# A nanobody against restriction endonuclease subunit S from Fructilactobacillus

The surface covered by this nanobody ran across a short helix, several strands and their connecting loops, with exposed leucine and phenylalanine side chains lying among charged ones. It belonged to restriction endonuclease subunit S from Fructilactobacillus, and the sequence used may represent a single domain. All structures were computed, and the effect of each mutation was deduced from how a predictive model rated the interface, so nothing was measured.

Target sequence: MELNEEKTDLFPEIRFHDFSENWQRQKLNDVTINLDKLRVPITKNRRRAGDTPYYGANGIQDYVTGFTHKGKLILIAEDGASDLNDYPIQLVTGKIWVNNHAHILAPKEQIAHHSFIGNSLKNVDIKSYLTGAGRAKLNKGALEKIALTMPSFSEQEKIGTLFEKINQVITVKKRKLELLHPFKVLPHQWLSRTLIDCN

Starting nanobody, 117 residues: QVQLVESGGGLVQAGDSLRLSCAASGRTFSIFVMGWFRQAPGKERERVASIWSDDGDTDYADSVKGRFTISRDNAKRTLYLQMNTLKPEDTAVYYCAAFTRTGSAYWGQGTQVTVSS

Predicted complex (target, then binder):
């Protein structure tokens, strides 16, 4: 997907009343810190059991002792994504262990808000950036070119906090429905895909 | 910019101790994690130890846990790696790295550590 919008005003349909400035297109590489160099793959038989979530392409695969990364982080599948139409993106906080099948990004302080960026990425057609025929891969070069439309940091904070609260409500209701109606599936995908259209 | 300079490498015998230093200069206030990495001939660079600036939390590769200690002296802007009970498999070029909140990774030029049996 090619973006050529040097002079286009980008406004959401619904907006907090305190904000009026145009949103700007930013490359992911300009607003995040790539921490892929800290990744450590360990085969299952070499892992020591513990409390730290061990992440691969599609999320948590195990719990181990130790960690590779700490902080507010965003994981995006590099290869081995299980569903290209619901591309694996994980928002994490705390200590984690990351293998070599997920890219790992930290938001730049005071530039990019963790929840805003993570949820914005869920609305990107990442499938269009992939290479390979059988086992699609999101190369670092393609990752760096992903563009997001972003407001000021303070506006991102309000939007991101709203998304955190919405996701918490969806998770609680999904658990209750699974306990009462174990064969139902919640449409959580609808809320995580509509970052700009906050109802 | 951050500049990193390693020192303290050398040739030692198995069982010896060695202390590596990494002097940091420039705009160091934005560093949020520092670490030691090593690269043996014909192998990929691997993480040895890391230290996080927010609380001093540390982590170690399994191969060095209990033998190596990472530490910082904030007043001297220096990162250390105390290496005890050295083994021939610890032979490598050791690199200091710093990651900043502004999104840059900085690497030193490396210091050679050779452990003879």

Numbering ran sequentially along each chain rather than following an antibody scheme. At the start, the binder's Phe32 in CDR1, Phe99 in CDR3, and framework residues Phe37 and Arg47 lay against the target's Leu35 or Leu38. In CDR2, Trp52 covered the target's Phe67, His69 and Lys70, and Asp59 also rested on Phe67. The binder's Asp54, Asp55 and Asp57 formed salt bridges with the target's Lys70, with Asp57 reaching Lys95 too, while Arg101 paired with the target's Glu109.

Each design was made from, and compared with, the best one so far, called the parent. Mutations always refer to the binder.

## CDR3 beside the target's Ile33 and Lys108

The first design carried p.Thr102Ile, and the modelled interaction was essentially unchanged. Thr102 had made a hydrogen bond involving backbone with the target's Lys108, whereas isoleucine only grazed that residue. Both side chains branch at the beta carbon, but isoleucine has no hydroxyl. Neither that group nor the hydrogen bond seemed to matter much, and the starting sequence remained the parent.

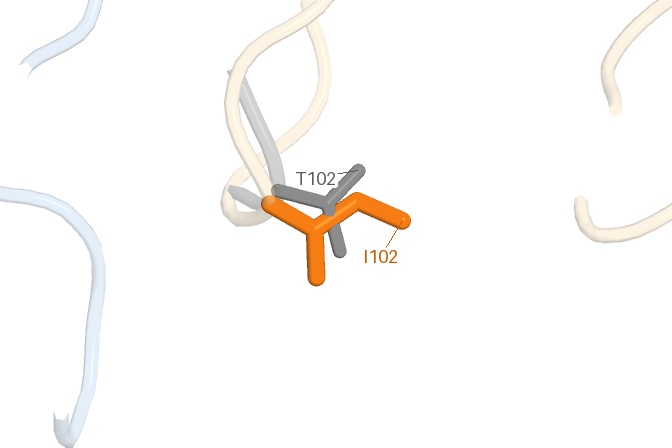
The p.Thr102Ile site, with the old side chain gray and the new one orange; target residues, blue in these close-ups, were too distant to be drawn here. These views use one predicted model apiece and draw its polar contacts as dashes; only those that persist from model to model count as bonds in the text.

With p.Ser104Gly, also in CDR3, the modelled interaction became stronger. Ser104 had no consistent partner, while glycine made slight contact with the target's Ile33. So light a touch hardly explained the gain. Glycine permits backbone angles that other residues resist, and it may have let the loop settle more comfortably. This design became the parent.

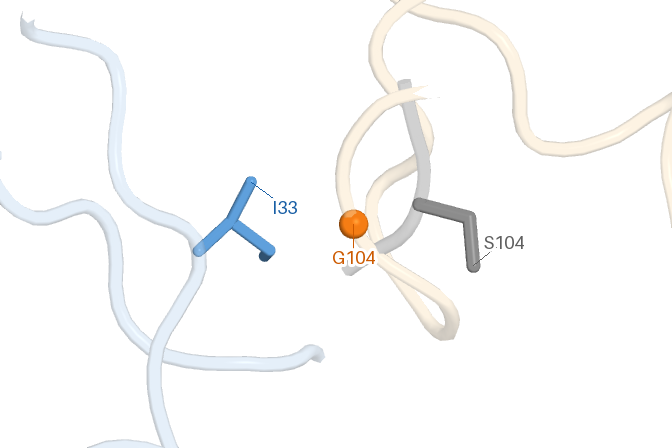
The p.Ser104Gly mutation with the target's Ile33.

## Aromatic side chains over the target's Leu35, Leu38 and Phe67

The CDR2 mutation p.Trp52Asn produced a large predicted loss. In the parent, the tryptophan lay across the target's Leu38, Phe67, His69 and Lys70, spanning the helix and the neighboring loop and strand. With asparagine, the nanobody could not be placed reliably at all. A short polar amide probably could not replace the broad face of the indole ring, and the mutation was dropped.

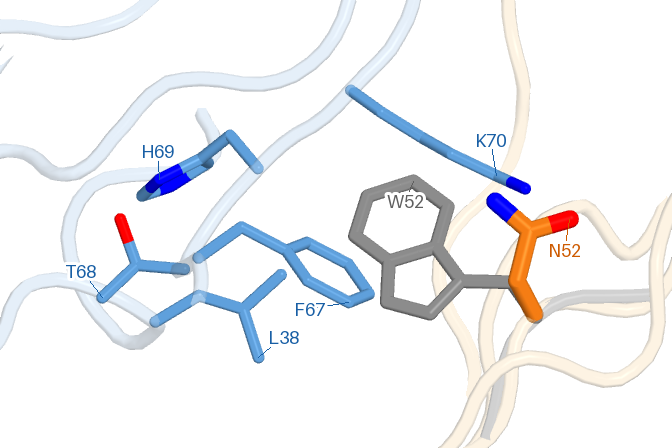
The p.Trp52Asn variant laid onto the parent's pose, with the target's Leu38, Phe67, Thr68, His69 and Lys70.

Next came p.Trp52Gln, under which the modelled interaction was also much weaker. Glutamine reaches one carbon farther than asparagine, yet the tryptophan's packing again gave way to an uncertain placement. The result suggested that this patch called for a wide, largely nonpolar surface as well as reach. Trp52 stayed.

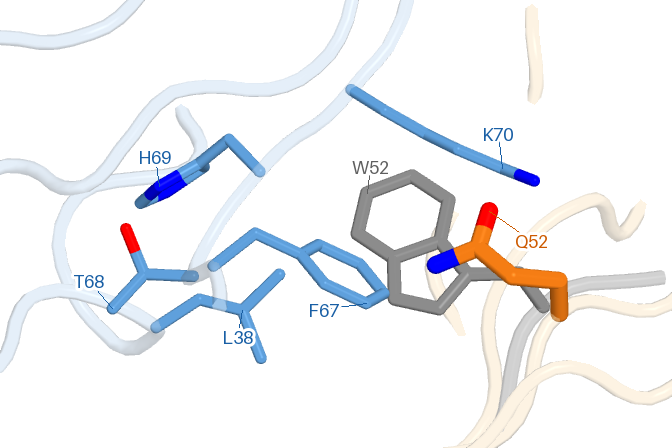
The p.Trp52Gln variant superimposed on the parent's pose, with the target's Leu38, Phe67, Thr68, His69 and Lys70.

In CDR3, p.Phe99Leu led to a steep predicted loss. Phe99 had rested on the target's Leu35 and Leu38, and the leucine variant yielded no dependable arrangement of the two chains. Because leucine is also hydrophobic, the missing property was probably the size or flatness of the ring. The parent was retained.

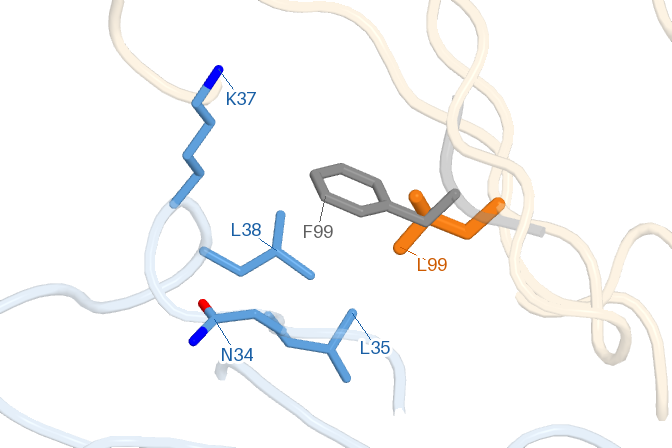
The p.Phe99Leu mutation with the target's Asn34, Leu35, Lys37 and Leu38.

The same exchange in CDR1, p.Phe32Leu, made no appreciable difference to the modelled interaction. Phe32 had packed against the target's Leu35, and leucine kept no regular contact. Two phenylalanines touching the same target residue thus had very different importance, a reminder that a visible contact need not contribute much. With no gain, the mutation was not adopted.

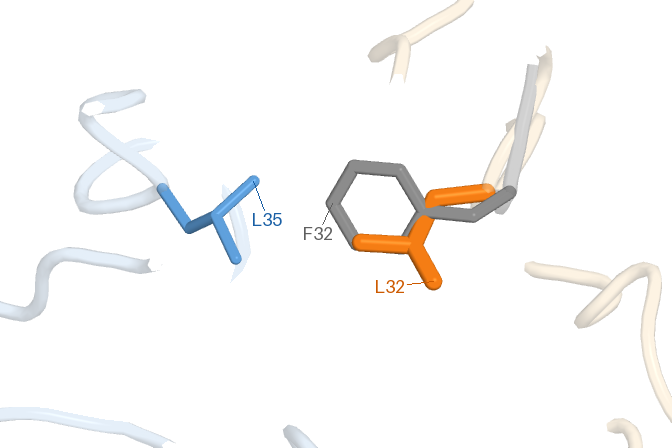
The p.Phe32Leu mutation with the target's Leu35.

## The loops around the target's Ile33, Phe67 and Lys70

A design combining p.Phe29Ser, p.Thr100Ser and p.Gly104Ser came out about level with the parent in predicted binding. Position 29 in CDR1 had no stable target contact with either side chain, and position 100 in CDR3 brushed the target's Ile33 both before and after. Restoring Ser104 removed that position's faint contact with Ile33. The earlier benefit of glycine might have been offset by the other mutations or depended on context, but the contacts could not tell. None of these mutations was carried forward.

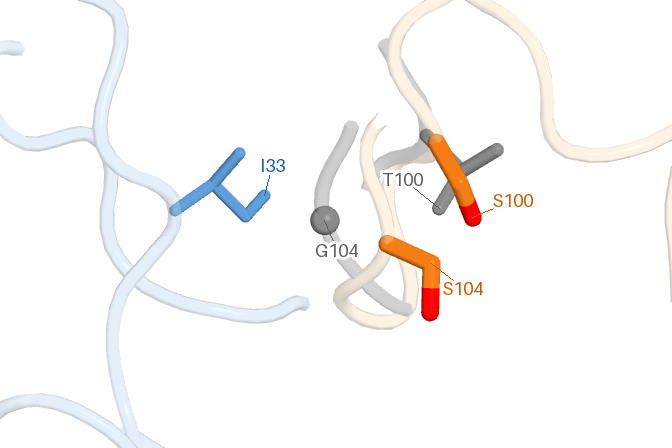
The p.Thr100Ser and p.Gly104Ser mutations with the target's Ile33.

Introducing p.Asp59Glu in CDR2 gave a large predicted gain. Aspartate had packed against the target's Phe67, and glutamate kept that contact while extending to Gly66. The charge was the same and no salt bridge appeared, so the likely benefit was reach: an extra methylene let the side chain lie along more of this target loop. Glu59 entered the parent.

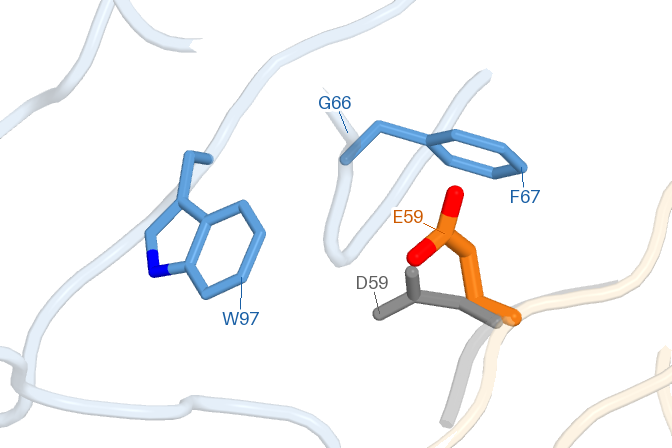
The p.Asp59Glu mutation with the target's Gly66, Phe67 and Trp97.

Back in CDR3, p.Thr102Ser left the modelled interaction about where it was. In this parent, threonine only skimmed the target's Ile33 and Lys108, and serine did likewise. Together with the isoleucine result, this pointed to a peripheral position that tolerated modest changes in size and polarity. Thr102 was kept.

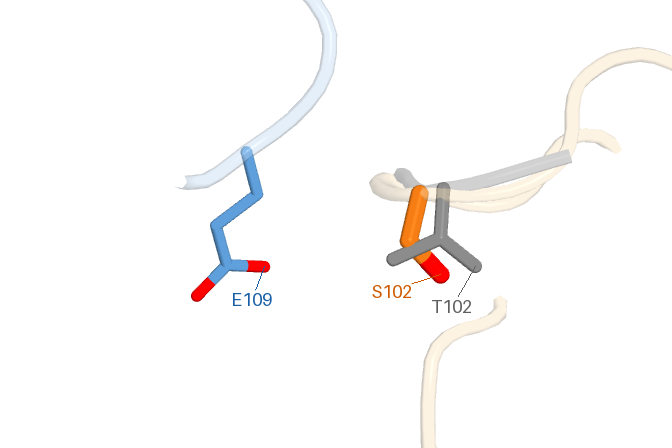
The p.Thr102Ser mutation with the target's Glu109.

When p.Asp54Leu, p.Thr100Phe and p.Gly104Tyr were made together, the modelled interaction weakened sharply. Asp54 had formed a salt bridge with the target's Lys70, and the two small CDR3 residues had lightly touched Ile33. The variant had no trustworthy placement. Removing a negative charge or crowding the loop with rings could each have contributed, and their effects could not be separated. The parent stood.

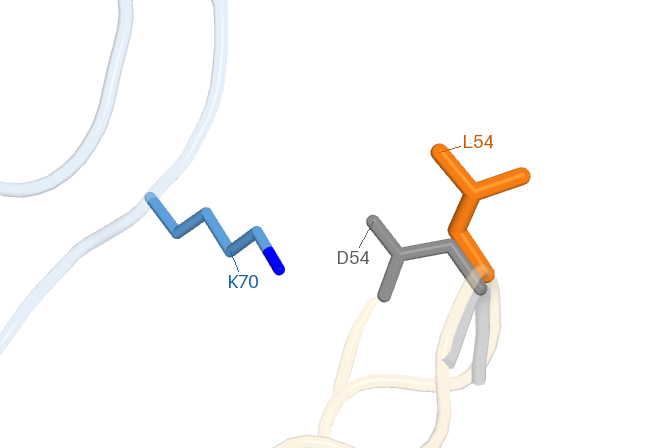
The p.Asp54Leu mutation with the target's Lys70.

On its own, p.Gly104Asp caused a large predicted loss. The glycine's slight contact with the target's Ile33 was replaced by an equally slight one with Lys108. An acid near a lysine might look attractive, but no salt bridge formed. These faint contacts did not account for the size of the effect, although an unpaired charge near a nonpolar side chain, or a less adaptable backbone, might have. Gly104 remained.

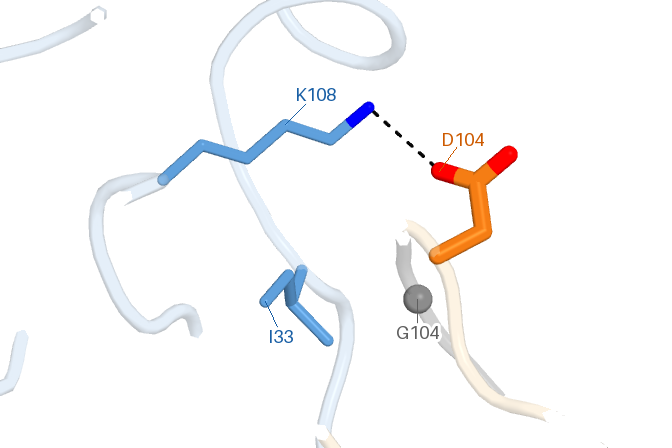
The p.Gly104Asp mutation with the target's Ile33 and Lys108.

The combination of p.Asp54Glu, p.Phe99Tyr and p.Thr100Ser strengthened the modelled interaction. Tyr99 preserved the ring's packing on the target's Leu35 and Leu38, and Ser100 grazed Ile33 as threonine had. Glu54 lost the salt bridge to Lys70 and found no lasting partner, so that bridge was apparently dispensable here. The contacts offered no clear reason for the gain, and no single mutation could be credited. All three passed into the new parent.

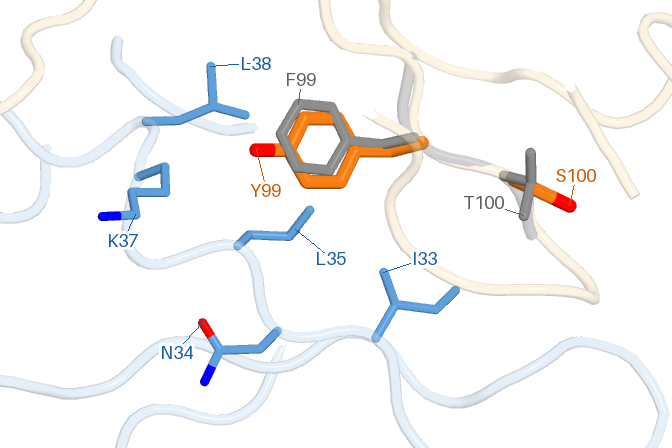
The p.Phe99Tyr and p.Thr100Ser mutations with the target's Ile33, Asn34, Leu35, Lys37 and Leu38.

## CDR2 against the target's Leu38, Phe67 and lysines

A design with p.Ser50Val, p.Trp52Gln and p.Glu59Val, all in CDR2, showed a predicted loss. Valine at 50 touched the target's Leu38 as lightly as serine had. Gln52 merely skimmed Phe67 and Lys70 in place of the tryptophan's broad packing, and Val59 held Phe67 but no longer reached Gly66. The binder's Phe32 also lost its packing on the target's Leu35. Reduced coverage was a plausible cause, though Gln52 did less harm in this background than it had alone in an earlier one. The design was set aside.

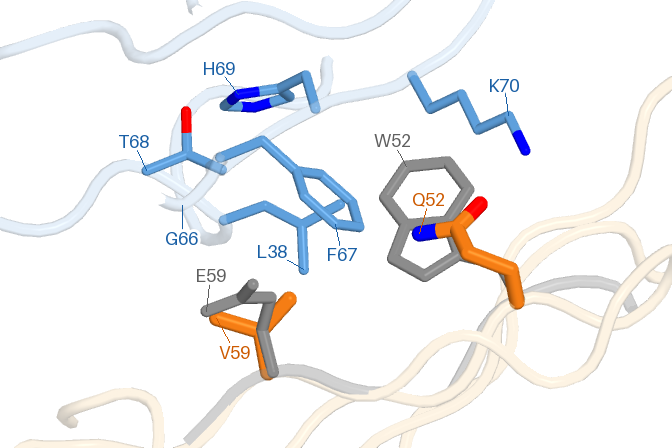
The p.Trp52Gln and p.Glu59Val mutations with the target's Leu38, Gly66, Phe67, Thr68, His69 and Lys70.

With p.Glu59Arg, p.Ser100Phe and p.Gly104Ser, the modelled interaction became far weaker. Arg59 packed on the target's Phe67 and hydrogen-bonded to its backbone, but gave up Gly66. Phe100 still only brushed Ile33, and Ser104 lost the glycine's light contacts with Ile33 and Lys108. Elsewhere, the binder's Phe32 gained packing on the target's Ala106. Charge reversal near a lysine-bearing surface or extra bulk in CDR3 may have outweighed the new contacts, but neither was tested alone. The parent was unchanged.

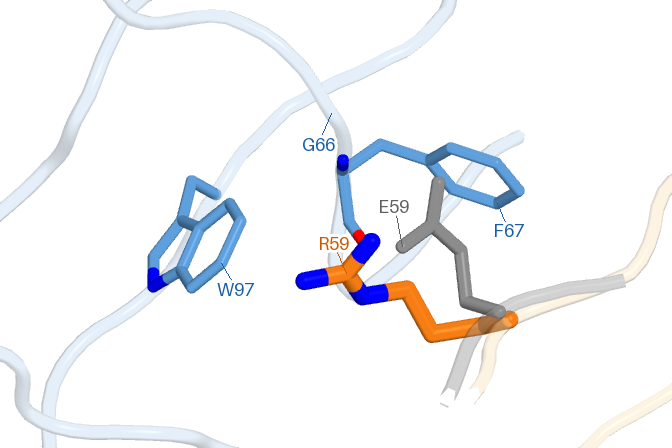
The p.Glu59Arg mutation with the target's Gly66, Phe67 and Trp97.

The single mutation p.Ser50Lys resulted in a predicted loss. Serine had made only marginal contact with the target's Leu38, whereas lysine packed against Leu38 and Thr68 and hydrogen-bonded to their backbones. Meanwhile, the binder's Arg47 and Trp52 lost their packing on Leu38, and Glu59 lost its packing on the target's Gly66. The long side chain seemed to have made its contacts at its neighbors' expense, and Ser50 was retained.

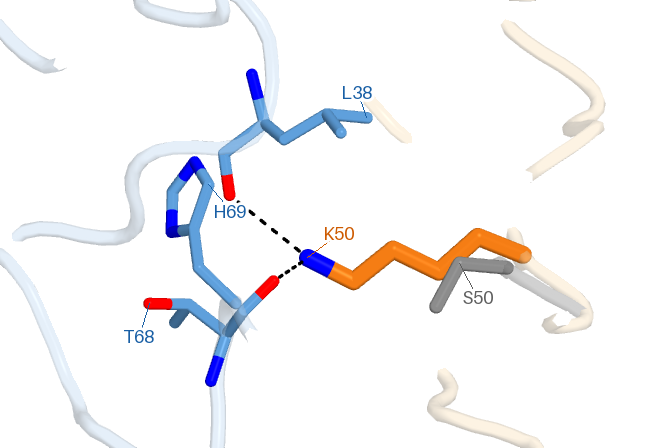
The p.Ser50Lys mutation with the target's Leu38, Thr68 and His69.

Made in the current parent, p.Trp52Asn again brought a large predicted loss. The tryptophan had still spanned the target's Leu38, Phe67, His69 and Lys70, and with asparagine no convincing complex emerged. The mutations gained since the earlier attempt evidently did not compensate, so Trp52 was kept.

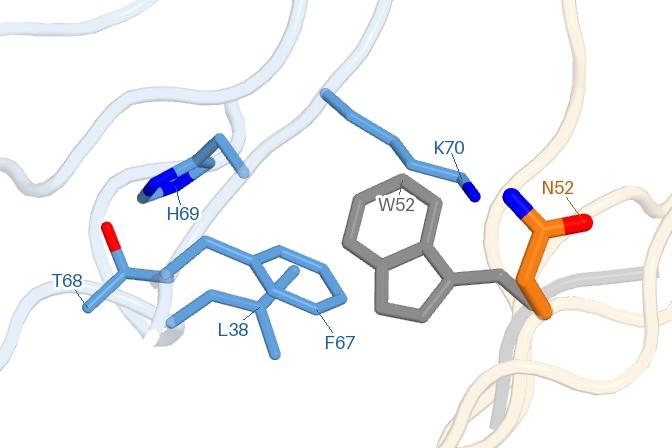
The p.Trp52Asn variant overlaid on the parent's pose, with the target's Leu38, Phe67, Thr68, His69 and Lys70.

Combining p.Asp55Trp, p.Asp57Tyr and p.Tyr99Phe made the modelled interaction much weaker. Both aspartates had formed salt bridges with the target's Lys70, and Asp57 had also paired with Lys95 and packed on Phe67. Tyr99 had covered Leu35 and Leu38. The variant could not be positioned with any certainty. Since phenylalanine at 99 had served in earlier parents, replacing the acids with bulky neutral rings was the likelier cause, though it was not isolated. These mutations were discarded.

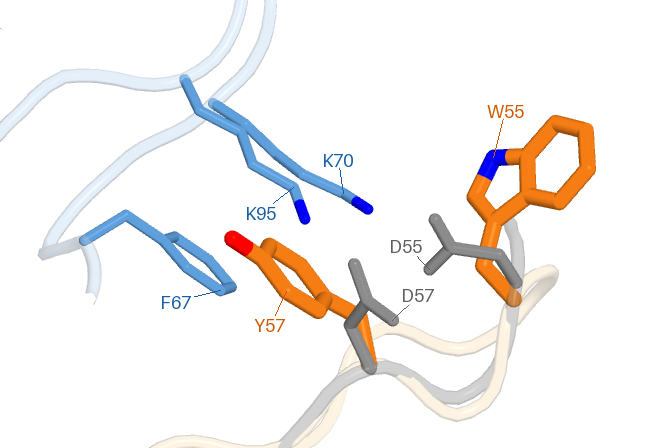
The p.Asp55Trp and p.Asp57Tyr mutations laid onto the parent's pose, with the target's Phe67, Lys70 and Lys95.

## The interface as a whole

The best design carried p.Asp54Glu, p.Asp59Glu, p.Phe99Tyr, p.Thr100Ser and p.Ser104Gly. Its modelled interaction was far stronger than that of the starting nanobody, and its interface was predicted with confidence.

Final sequence: QVQLVESGGGLVQAGDSLRLSCAASGRTFSIFVMGWFRQAPGKERERVASIWSEDGDTEYADSVKGRFTISRDNAKRTLYLQMNTLKPEDTAVYYCAAYSRTGGAYWGQGTQVTVSS

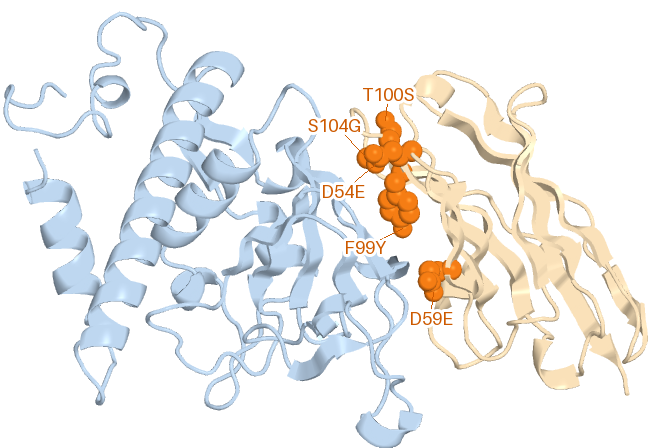
The whole final complex, with the target pale blue, the binder pale orange and the side chains that differ from the start shown as orange spheres.

The predictions favored a binder anchored by aromatic rings: tryptophan at 52 across the target's Leu38, Phe67, His69 and Lys70, and tyrosine or phenylalanine at 99 on Leu35 and Leu38. Glutamate was preferred at binder position 59, where it reached both Gly66 and Phe67 of the target. Aspartates at 55 and 57 complemented the target's lysines and appeared worth keeping, although neither was changed alone. Framework residues Phe37, Arg47 and Trp107 completed the packing around the target's helix, and Arg101 met its Glu109, but these went untested.

Small, uncharged side chains were favored at binder positions 50, 100 and 104, while 32 and 102 tolerated the substitutions tried. The predictions argued against amides at 52, leucine at 99, lysine at 50 and aspartate at 104. Less certainly, because the evidence came from combined mutations, they also disfavored bulky rings at 100 and 104 and replacing the CDR2 acids with nonpolar or positive side chains.